A nanobody against a PEGA domain protein

The starting design is a nanobody modelled against a PEGA domain protein from Thermaceae. All structures and effects here come from computation, not from experiment.

Target: MLLGGLGLWWRGRAPDPARPTLYPVEFRLEPPGPRASVAVLEAPEGSQMPVGVELAEVPGVVVFDRPGVYRIRVRVPGRVPVESLIEVPSPGGVSIHLR

Starting nanobody: EVQLQASGGGLVQAGGSLRLSCAASGRTSSILITAWFRQAPGKEREFVTAISRDQPWTSYTDSVKGRFTISRDNAKNTVYLEMNSLKPEDTAVYYCATLTKLPPGRNIQRANYDYWGQGTQVTVSS

Computed backbone of the complex, before any changes:
């Protein structure tokens, strides 16, 4: 059962739309050293993350707007991009194995 | 608008400890993330750690993990940085900063923080 399934946190209170839930994911690159960009190729329903564009540099912590499974692309300039599926939340972060 | 005041810096021997404070005033309920950055002389400002105002998550740069702890007291609108096992390479001016807007897909370590405090000097002698 996922967090929030009982609804007790929401009892008597509406969500504050000015206070978005943030889902940080730490990205690590293997081997370490290069910098890469991340694009979201597919996002779970309800996500408003831009799709198909380079969003953020990694390694580092990138913020996602919804829980679920994302298909991402990680690109180091001059190398073949790596695609991966990641699940959010990911409290231990993700390691992307470069080619 | 948000105003930030960082304090608690000083001179300490290697292996020692300091606690920094970042007191916020103004429209503090708009804050999403508070972060600490540091800048050593002649170097670029670098991210150290961040905490969400309302959610149970924190982030640390690798060089401080296990030694530094960020915490918050939202009733006082204050964020703290406990620095333990200090090393000479931790010597820097420490700045606190806040984000009040964070579009999805942004890297929080490289985001444009919209409010900044004045720095507080931390000097770790060997």
């Amino acid at each position: 059962m996922l967090l929030g399934g009982l609804g007790l946190w929401w009892r008597g209170r509406a969500p504050d739309p000015a206070r978005p839930t943030l889902y940080p994911v730490e990205f690590r690159l293997e081997p370490p050293g290069p910098r890469a960009s991340v694009a979201v190729l597919e996002a779970p329903e309800g996500s408003q993350m831009p799709v198909g564009v380079e969003l953020a540099e990694v390694p580092g912590v990138v913020v996602f707007d919804r829980p679920g499974v994302y298909r991402i692309r990680v690109r180091v300039p001059g190398r073949v991009p790596v695609e991966s599926l990641i699940e959010v939340p990911s409290p231990g972060g993700v390691s992307i194995h470069l080619r | 608008e948000v105003q930030l005041q960082a304090s608690g810096g000083g001179l300490v021997q290697a292996g020692g400890s300091l606690r920094l404070s970042c007191a916020a005033s103004g429209r503090t309920s708009s804050i999403l993330i508070t972060a600490w950055f540091r800048q050593a002389p002649g170097k670029e400002r670098e991210f150290v750690t961040a905490i969400s105002r309302d959610q149970p998550w924190t982030s640390y740069t690798d060089s401080v993990k296990g030694r530094f702890t960020i915490s918050r007291d939202n009733a006082k609108n204050t964020v703290y940085l406990e620095m333990n096992s200090l090393k000479p390479e931790d010597t820097a001016v420490y700045y606190c900063a806040t984000l009040t807007k964070l579009p999805p897909g942004r890297n929080i370590q490289r985001a444009n923080y919209d409010y900044w405090g004045q720095g507080t000097q931390v000097t770790v002698s060997s």

Numbering runs sequentially along each chain, not by an antibody scheme. The nanobody's CDR3 loop lies along a target strand, making backbone hydrogen bonds to Val61 and Val63, while its Arg110 forms a salt bridge with target Glu57. CDR2 covers target Leu22 and Pro24, and both CDR1 and CDR2 reach target Arg19. Every edit is to the nanobody, and each mutant is compared with the template, the best design so far.

Q: Trp57 in CDR2 rests on target Leu22 and Pro24, and the backbone of Arg106 in CDR3 bonds to target Val63. With tyrosine in place of Trp57 and leucine in place of Arg106, is predicted binding better, or not?

A: Not. It is far worse, and the template stays. No reliable arrangement of the complex emerges, so neither edit can be singled out.

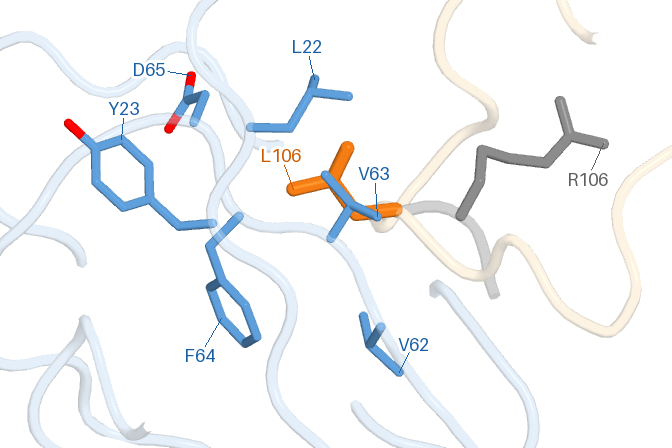
Leucine in place of Arg106, overlaid on the template's pose near target Val62 to Asp65, with the old side chain gray, the new one orange and target residues blue. Dashes in these pictures mark polar contacts in a single prediction; only those that persist from model to model count as bonds in the text.

Q: Leu102 in CDR3 touches target Leu22 and Val63. Suppose I am considering a mutant with valine in place of Leu102. Should I expect better or worse binding?

A: Worse; predicted binding drops. Valine keeps Val63 but loses Leu22, probably because the shorter side chain cannot span both in this setting.

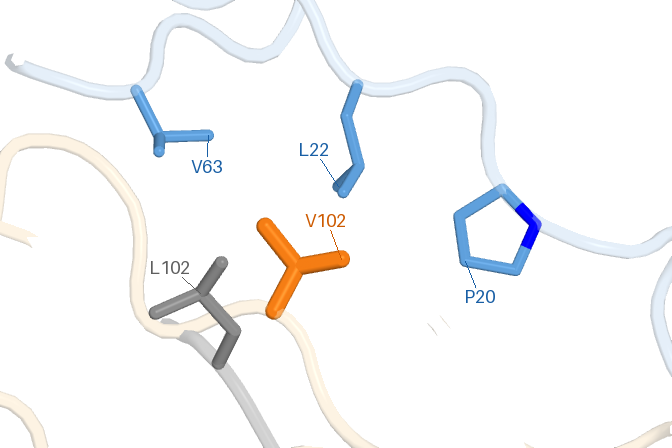
Valine in place of Leu102, with target Pro20, Leu22 and Val63.

Q: Ser52 in CDR2 has no lasting target contact, while Trp57 covers target Leu22 and Pro24. Would you call phenylalanine in place of both a gain or a loss?

A: Seemingly a large gain in predicted binding, and this mutant becomes the template. Phe52 meets target Leu22, Pro24 and Val63, while Phe57 sits against Pro24 and Val61. The nanobody's Leu32 and Gln109 gain contacts as Ile33 and Gln55 lose some. The rings probably cover this hydrophobic patch more fully, though their shares cannot be separated.

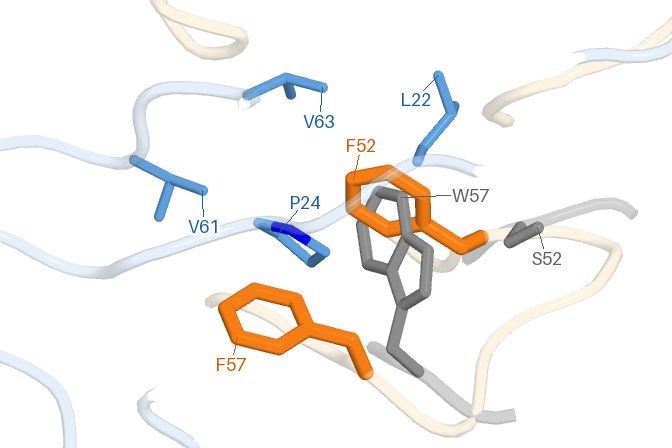
Phenylalanine in place of Ser52 and Trp57, with target Leu22, Pro24, Val61 and Val63.

Q: In this template's CDR3, Leu102 touches only target Val63, Arg106 bonds to it through the backbone, and Ala111 has no regular contact. With valine in place of Leu102, glutamine in place of Arg106 and valine in place of Ala111, is predicted binding better?

A: Better, yes, and all three edits carry forward. Val102 reaches both Leu22 and Val63, Gln106 keeps the backbone bond, and Val111 stays clear. The nanobody's Asn107 gains hydrogen bonds to the backbone of target Pro59 and Val61, though its Phe52 lets go of Val63. The loop may have settled differently. Valine at 102 lost ground earlier, so its value appears to depend on its surroundings.

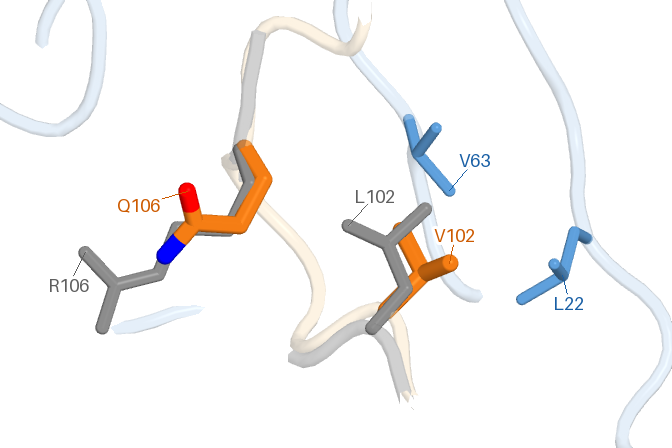
Glutamine in place of Arg106 and valine in place of Leu102, with target Leu22 and Val63.

Q: Leu32 in CDR1 leans on target Leu22, and Gly105 in CDR3 pairs its backbone with target Val63. Should isoleucine in place of Leu32, with leucine in place of Gly105, bind better or worse?

A: Worse, by prediction. Ile32 only grazes target Arg19 and Leu22. Leu105 keeps the backbone bond and adds contact with target Val40, Met49, Leu55 and Ala56. The loosened CDR1 contact or strain from replacing glycine could outweigh that extra surface.

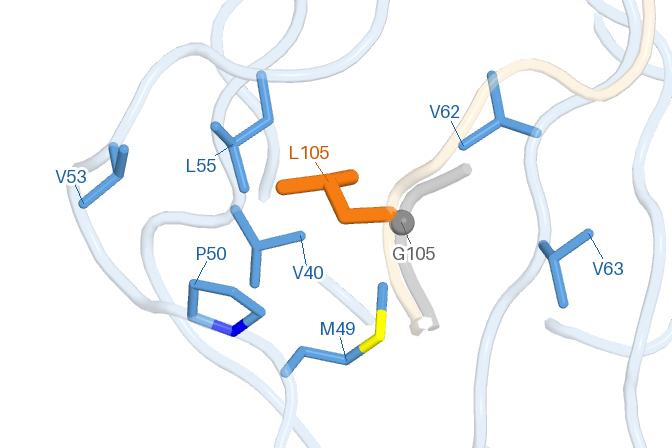
Leucine in place of Gly105, with target Val40, Met49, Leu55 and Val63.

Q: Arg53 in CDR2 lies near the like-charged target Arg19, Val102 touches target Leu22 and Val63, and Gln106 bonds to Val63's backbone. Is it a gain or a loss to put tryptophan in place of Arg53, phenylalanine in place of Val102 and arginine in place of Gln106?

A: Seemingly a loss in modelled binding. Trp53 finds no partner, Phe102 holds only Val63, and Arg106 keeps the backbone bond. The nanobody's Asp54 loses its salt bridge to Arg19, and its Asn107 loses the bonds to Pro59 and Val61. Those losses may outweigh any relief from charge repulsion.

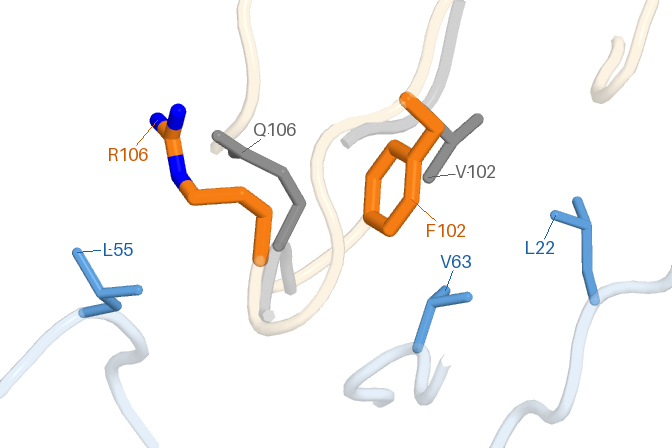
Arginine in place of Gln106 and phenylalanine in place of Val102, with target Leu22, Leu55 and Val63.

Q: Pro103 in CDR3 makes no consistent target contact. With aspartate in place of Pro103, is predicted binding better, or not?

A: Better, yes, and this mutant is the new template. Asp103 makes no consistent contact either, so the interface offers no explanation. Removing proline's constraint might help the loop fit.

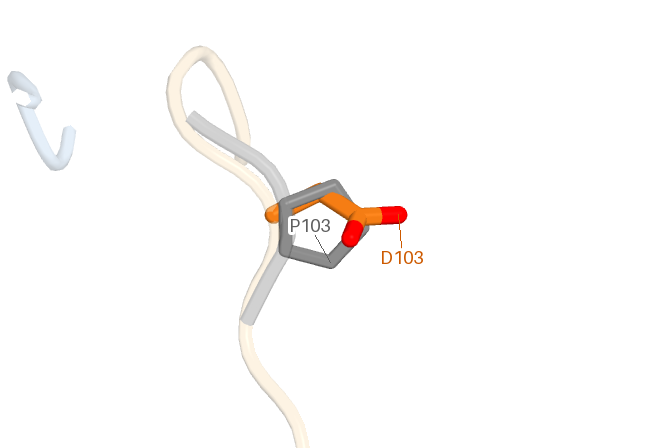
Aspartate in place of Pro103, with no target residue near enough to draw.

Q: Gln55 in CDR2 bonds to the backbone of target Leu22, and Ile108 in CDR3 meets target Val61 through both backbone and side chain. What should I expect from threonine in place of Gln55 and lysine in place of Ile108?

A: Predicted binding drops sharply, and the nanobody has no dependable placement. A charge against hydrophobic Val61 is a plausible cause, but the shorter threonine may also matter.

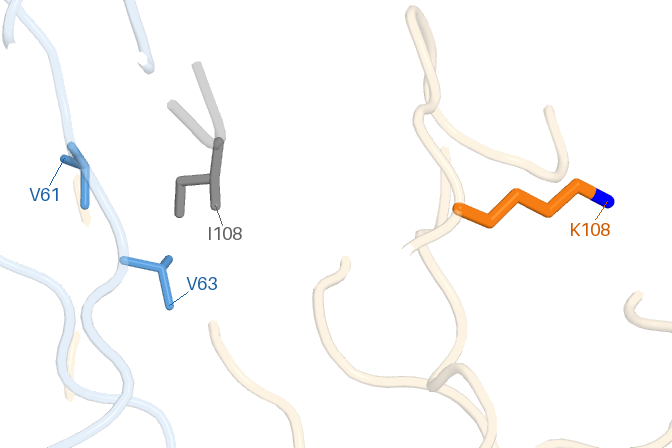
Lysine in place of Ile108, overlaid on the template's pose beside target Val61 and Val63.

Q: Asn107 in CDR3 hydrogen-bonds to the backbone of target Glu57, Pro59 and Val61 and lies against Gly60. In your view, is tyrosine in place of Asn107 a gain or a loss?

A: Seemingly a large loss in computed binding. Tyrosine touches target Ala56, Glu57 and Gly60, but of those bonds only the one to Pro59 survives. Asparagine's small amide, both donor and acceptor, probably fits this turn of backbone as a ring cannot.

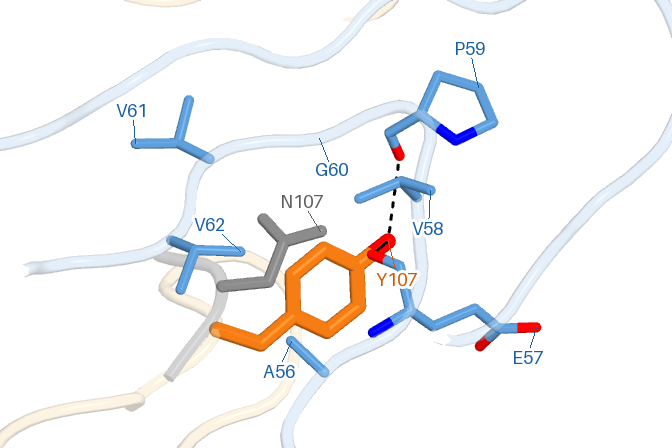
Tyrosine in place of Asn107, with target Ala56 to Val62.

Q: Gln106 holds target Val63 only through its backbone. Is predicted binding better with leucine in place of Gln106?

A: No, it is worse. The backbone bond remains, so contacts do not account for the drop. An exposed position may simply suit a polar side chain better.

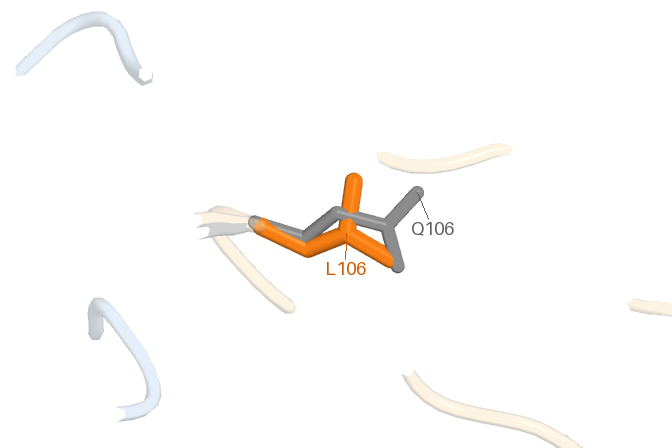
Leucine in place of Gln106, with no target residue near enough to draw.

Q: Phe52 covers target Leu22 and Pro24, Asn107 bonds to the target's turn, and Gln109 touches target Gly60 and Val61. Should isoleucine in place of Phe52, with phenylalanine in place of Asn107 and Gln109, bind better or worse?

A: Far worse, by prediction. Ile52 keeps only Pro24, and Phe109 touches what glutamine did. Phe107 lies against Ala56, Glu57, Gly60 and Val61 without the hydrogen bonds. That echoes tyrosine at 107, though the other edits may contribute.

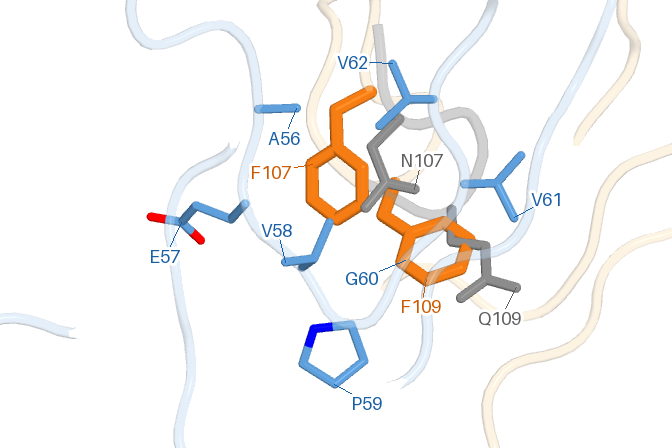
Phenylalanine in place of Asn107 and Gln109, with target Ala56 to Val62.

Q: Among the backbone groups that Asn107 binds is that of the acidic target Glu57. Would you call arginine in place of Asn107 a gain or a loss?

A: Seemingly a large predicted loss, with no trustworthy model of the complex. Arginine can donate hydrogen bonds, but is probably too long to make them where asparagine does.

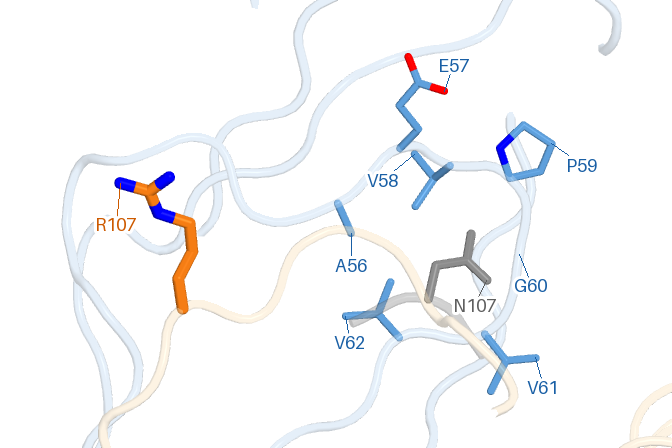
Arginine in place of Asn107, overlaid on the template's pose beside target Ala56 to Val62.

Q: In CDR1, Thr28 brushes target Arg19 and Leu32 now rests against it, while Phe52 covers target Leu22 and Pro24. With valine in place of Thr28, proline in place of Leu32 and tyrosine in place of Phe52, is predicted binding better?

A: No, it is far worse. Val28 and Pro32 have no stable contact, and Tyr52 keeps only Pro24. Proline may distort CDR1, or the added hydroxyl may sit poorly in the hydrophobic patch.

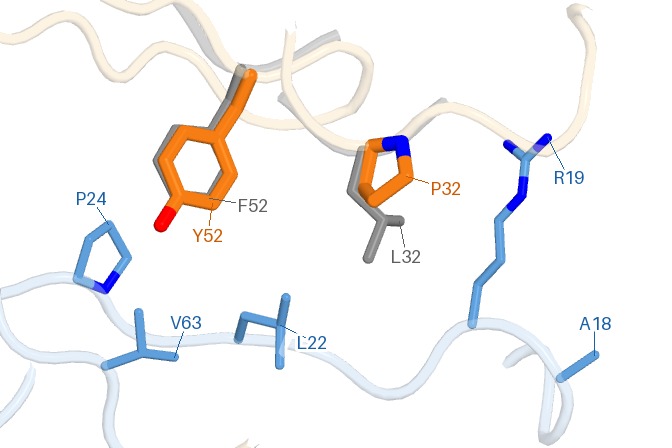
Tyrosine in place of Phe52 and proline in place of Leu32, with target Arg19, Leu22, Pro24 and Val63.

Q: Ser29 in CDR1 makes a backbone hydrogen bond with target Arg19, and Asn107 bonds to the target's turn. What should I expect from glutamate in place of Ser29 and arginine in place of Asn107?

A: Predicted binding drops steeply, and no credible placement appears. Arg107 did this alone, so we learn only that glutamate fails to rescue it.

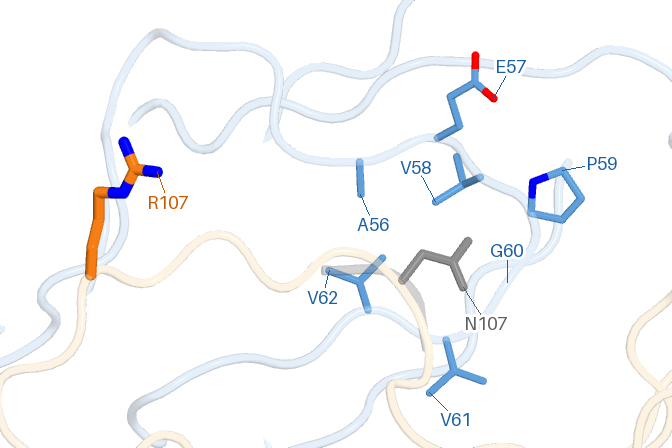
Arginine in place of Asn107, overlaid on the template's pose with target Ala56 to Val62.

Q: In CDR2, Asp54 forms a salt bridge with target Arg19, Phe57 meets target Pro24 and Val61, and Ser59 skims Val61. Is it a gain or a loss to put alanine in place of Asp54, tryptophan in place of Phe57 and asparagine in place of Ser59?

A: Seemingly a loss in modelled binding. Trp57 keeps the same partners and Asn59 bonds to target Glu26, but the salt bridge is gone and the nanobody's Asp62 approaches the like-charged Glu26. These charge changes plausibly outweigh the new bond.

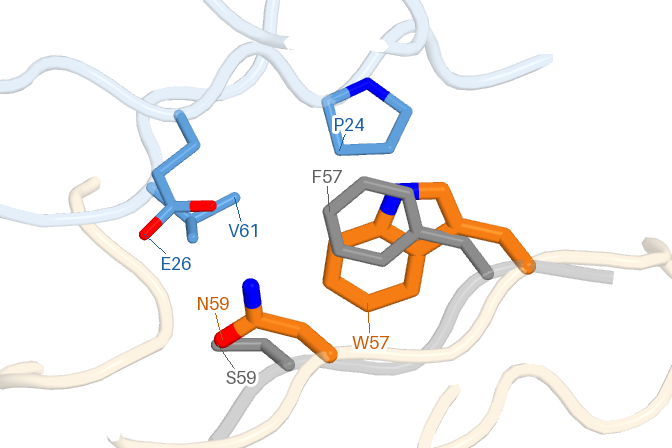
Tryptophan in place of Phe57 and asparagine in place of Ser59, with target Pro24, Glu26 and Val61.

Q: Arg53 sits near target Arg19, Val102 touches target Leu22 and Val63, and Gly105 pairs with Val63's backbone. With tryptophan in place of Arg53, arginine in place of Val102 and glutamine in place of Gly105, is predicted binding better?

A: No, it is far worse, and the arrangement is too uncertain to read. A charge in the hydrophobic patch or crowding at 105 could be responsible.

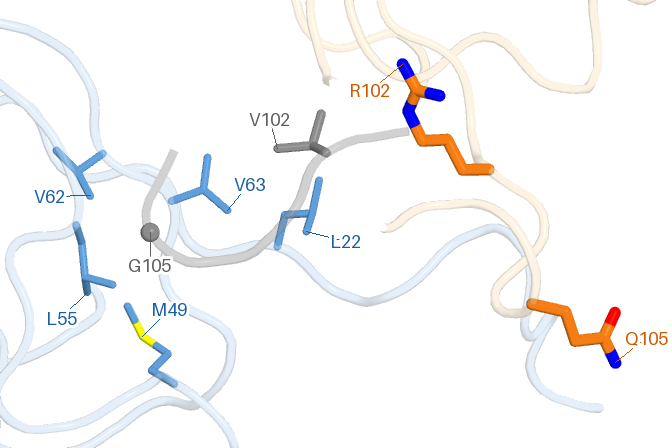
Glutamine in place of Gly105 and arginine in place of Val102, overlaid on the template's pose with target Leu22, Met49, Leu55 and Val63.

The best design overall is the template carrying Phe52, Phe57, Val102, Asp103, Gln106 and Val111. It is predicted to bind far better than the start, with a confidently modelled interface.

Final nanobody: EVQLQASGGGLVQAGGSLRLSCAASGRTSSILITAWFRQAPGKEREFVTAIFRDQPFTSYTDSVKGRFTISRDNAKNTVYLEMNSLKPEDTAVYYCATLTKVDPGQNIQRVNYDYWGQGTQVTVSS

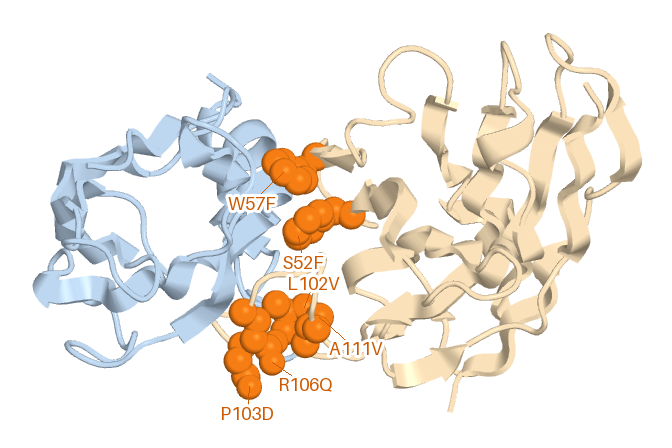
The whole final complex, with the target pale blue, the nanobody pale orange and the changed side chains as orange spheres.

The predictions favor a binder that covers target Leu22, Pro24, Val61 and Val63 with hydrophobic side chains, here Phe52, Phe57, Val102 and Ile108, and pairs CDR3 backbone with the target strand through Gly105, Gln106 and Ile108. The clearest preference is for nanobody Asn107, whose compact amide bonds to the target backbone from Glu57 to Val61. Single edits also favor glutamine over leucine at 106 and aspartate over proline at 103. At the rim, the favored design keeps salt bridges from its Asp54, Lys65 and Arg110 to target Arg19, Glu26 and Glu57, respectively.

The predictions argue against rings or arginine at nanobody position 107. Less firmly, since these edits came with others, they argue against charges at 102 or 108, replacing Gly105 or Phe52, and giving up the salt bridge to target Arg19.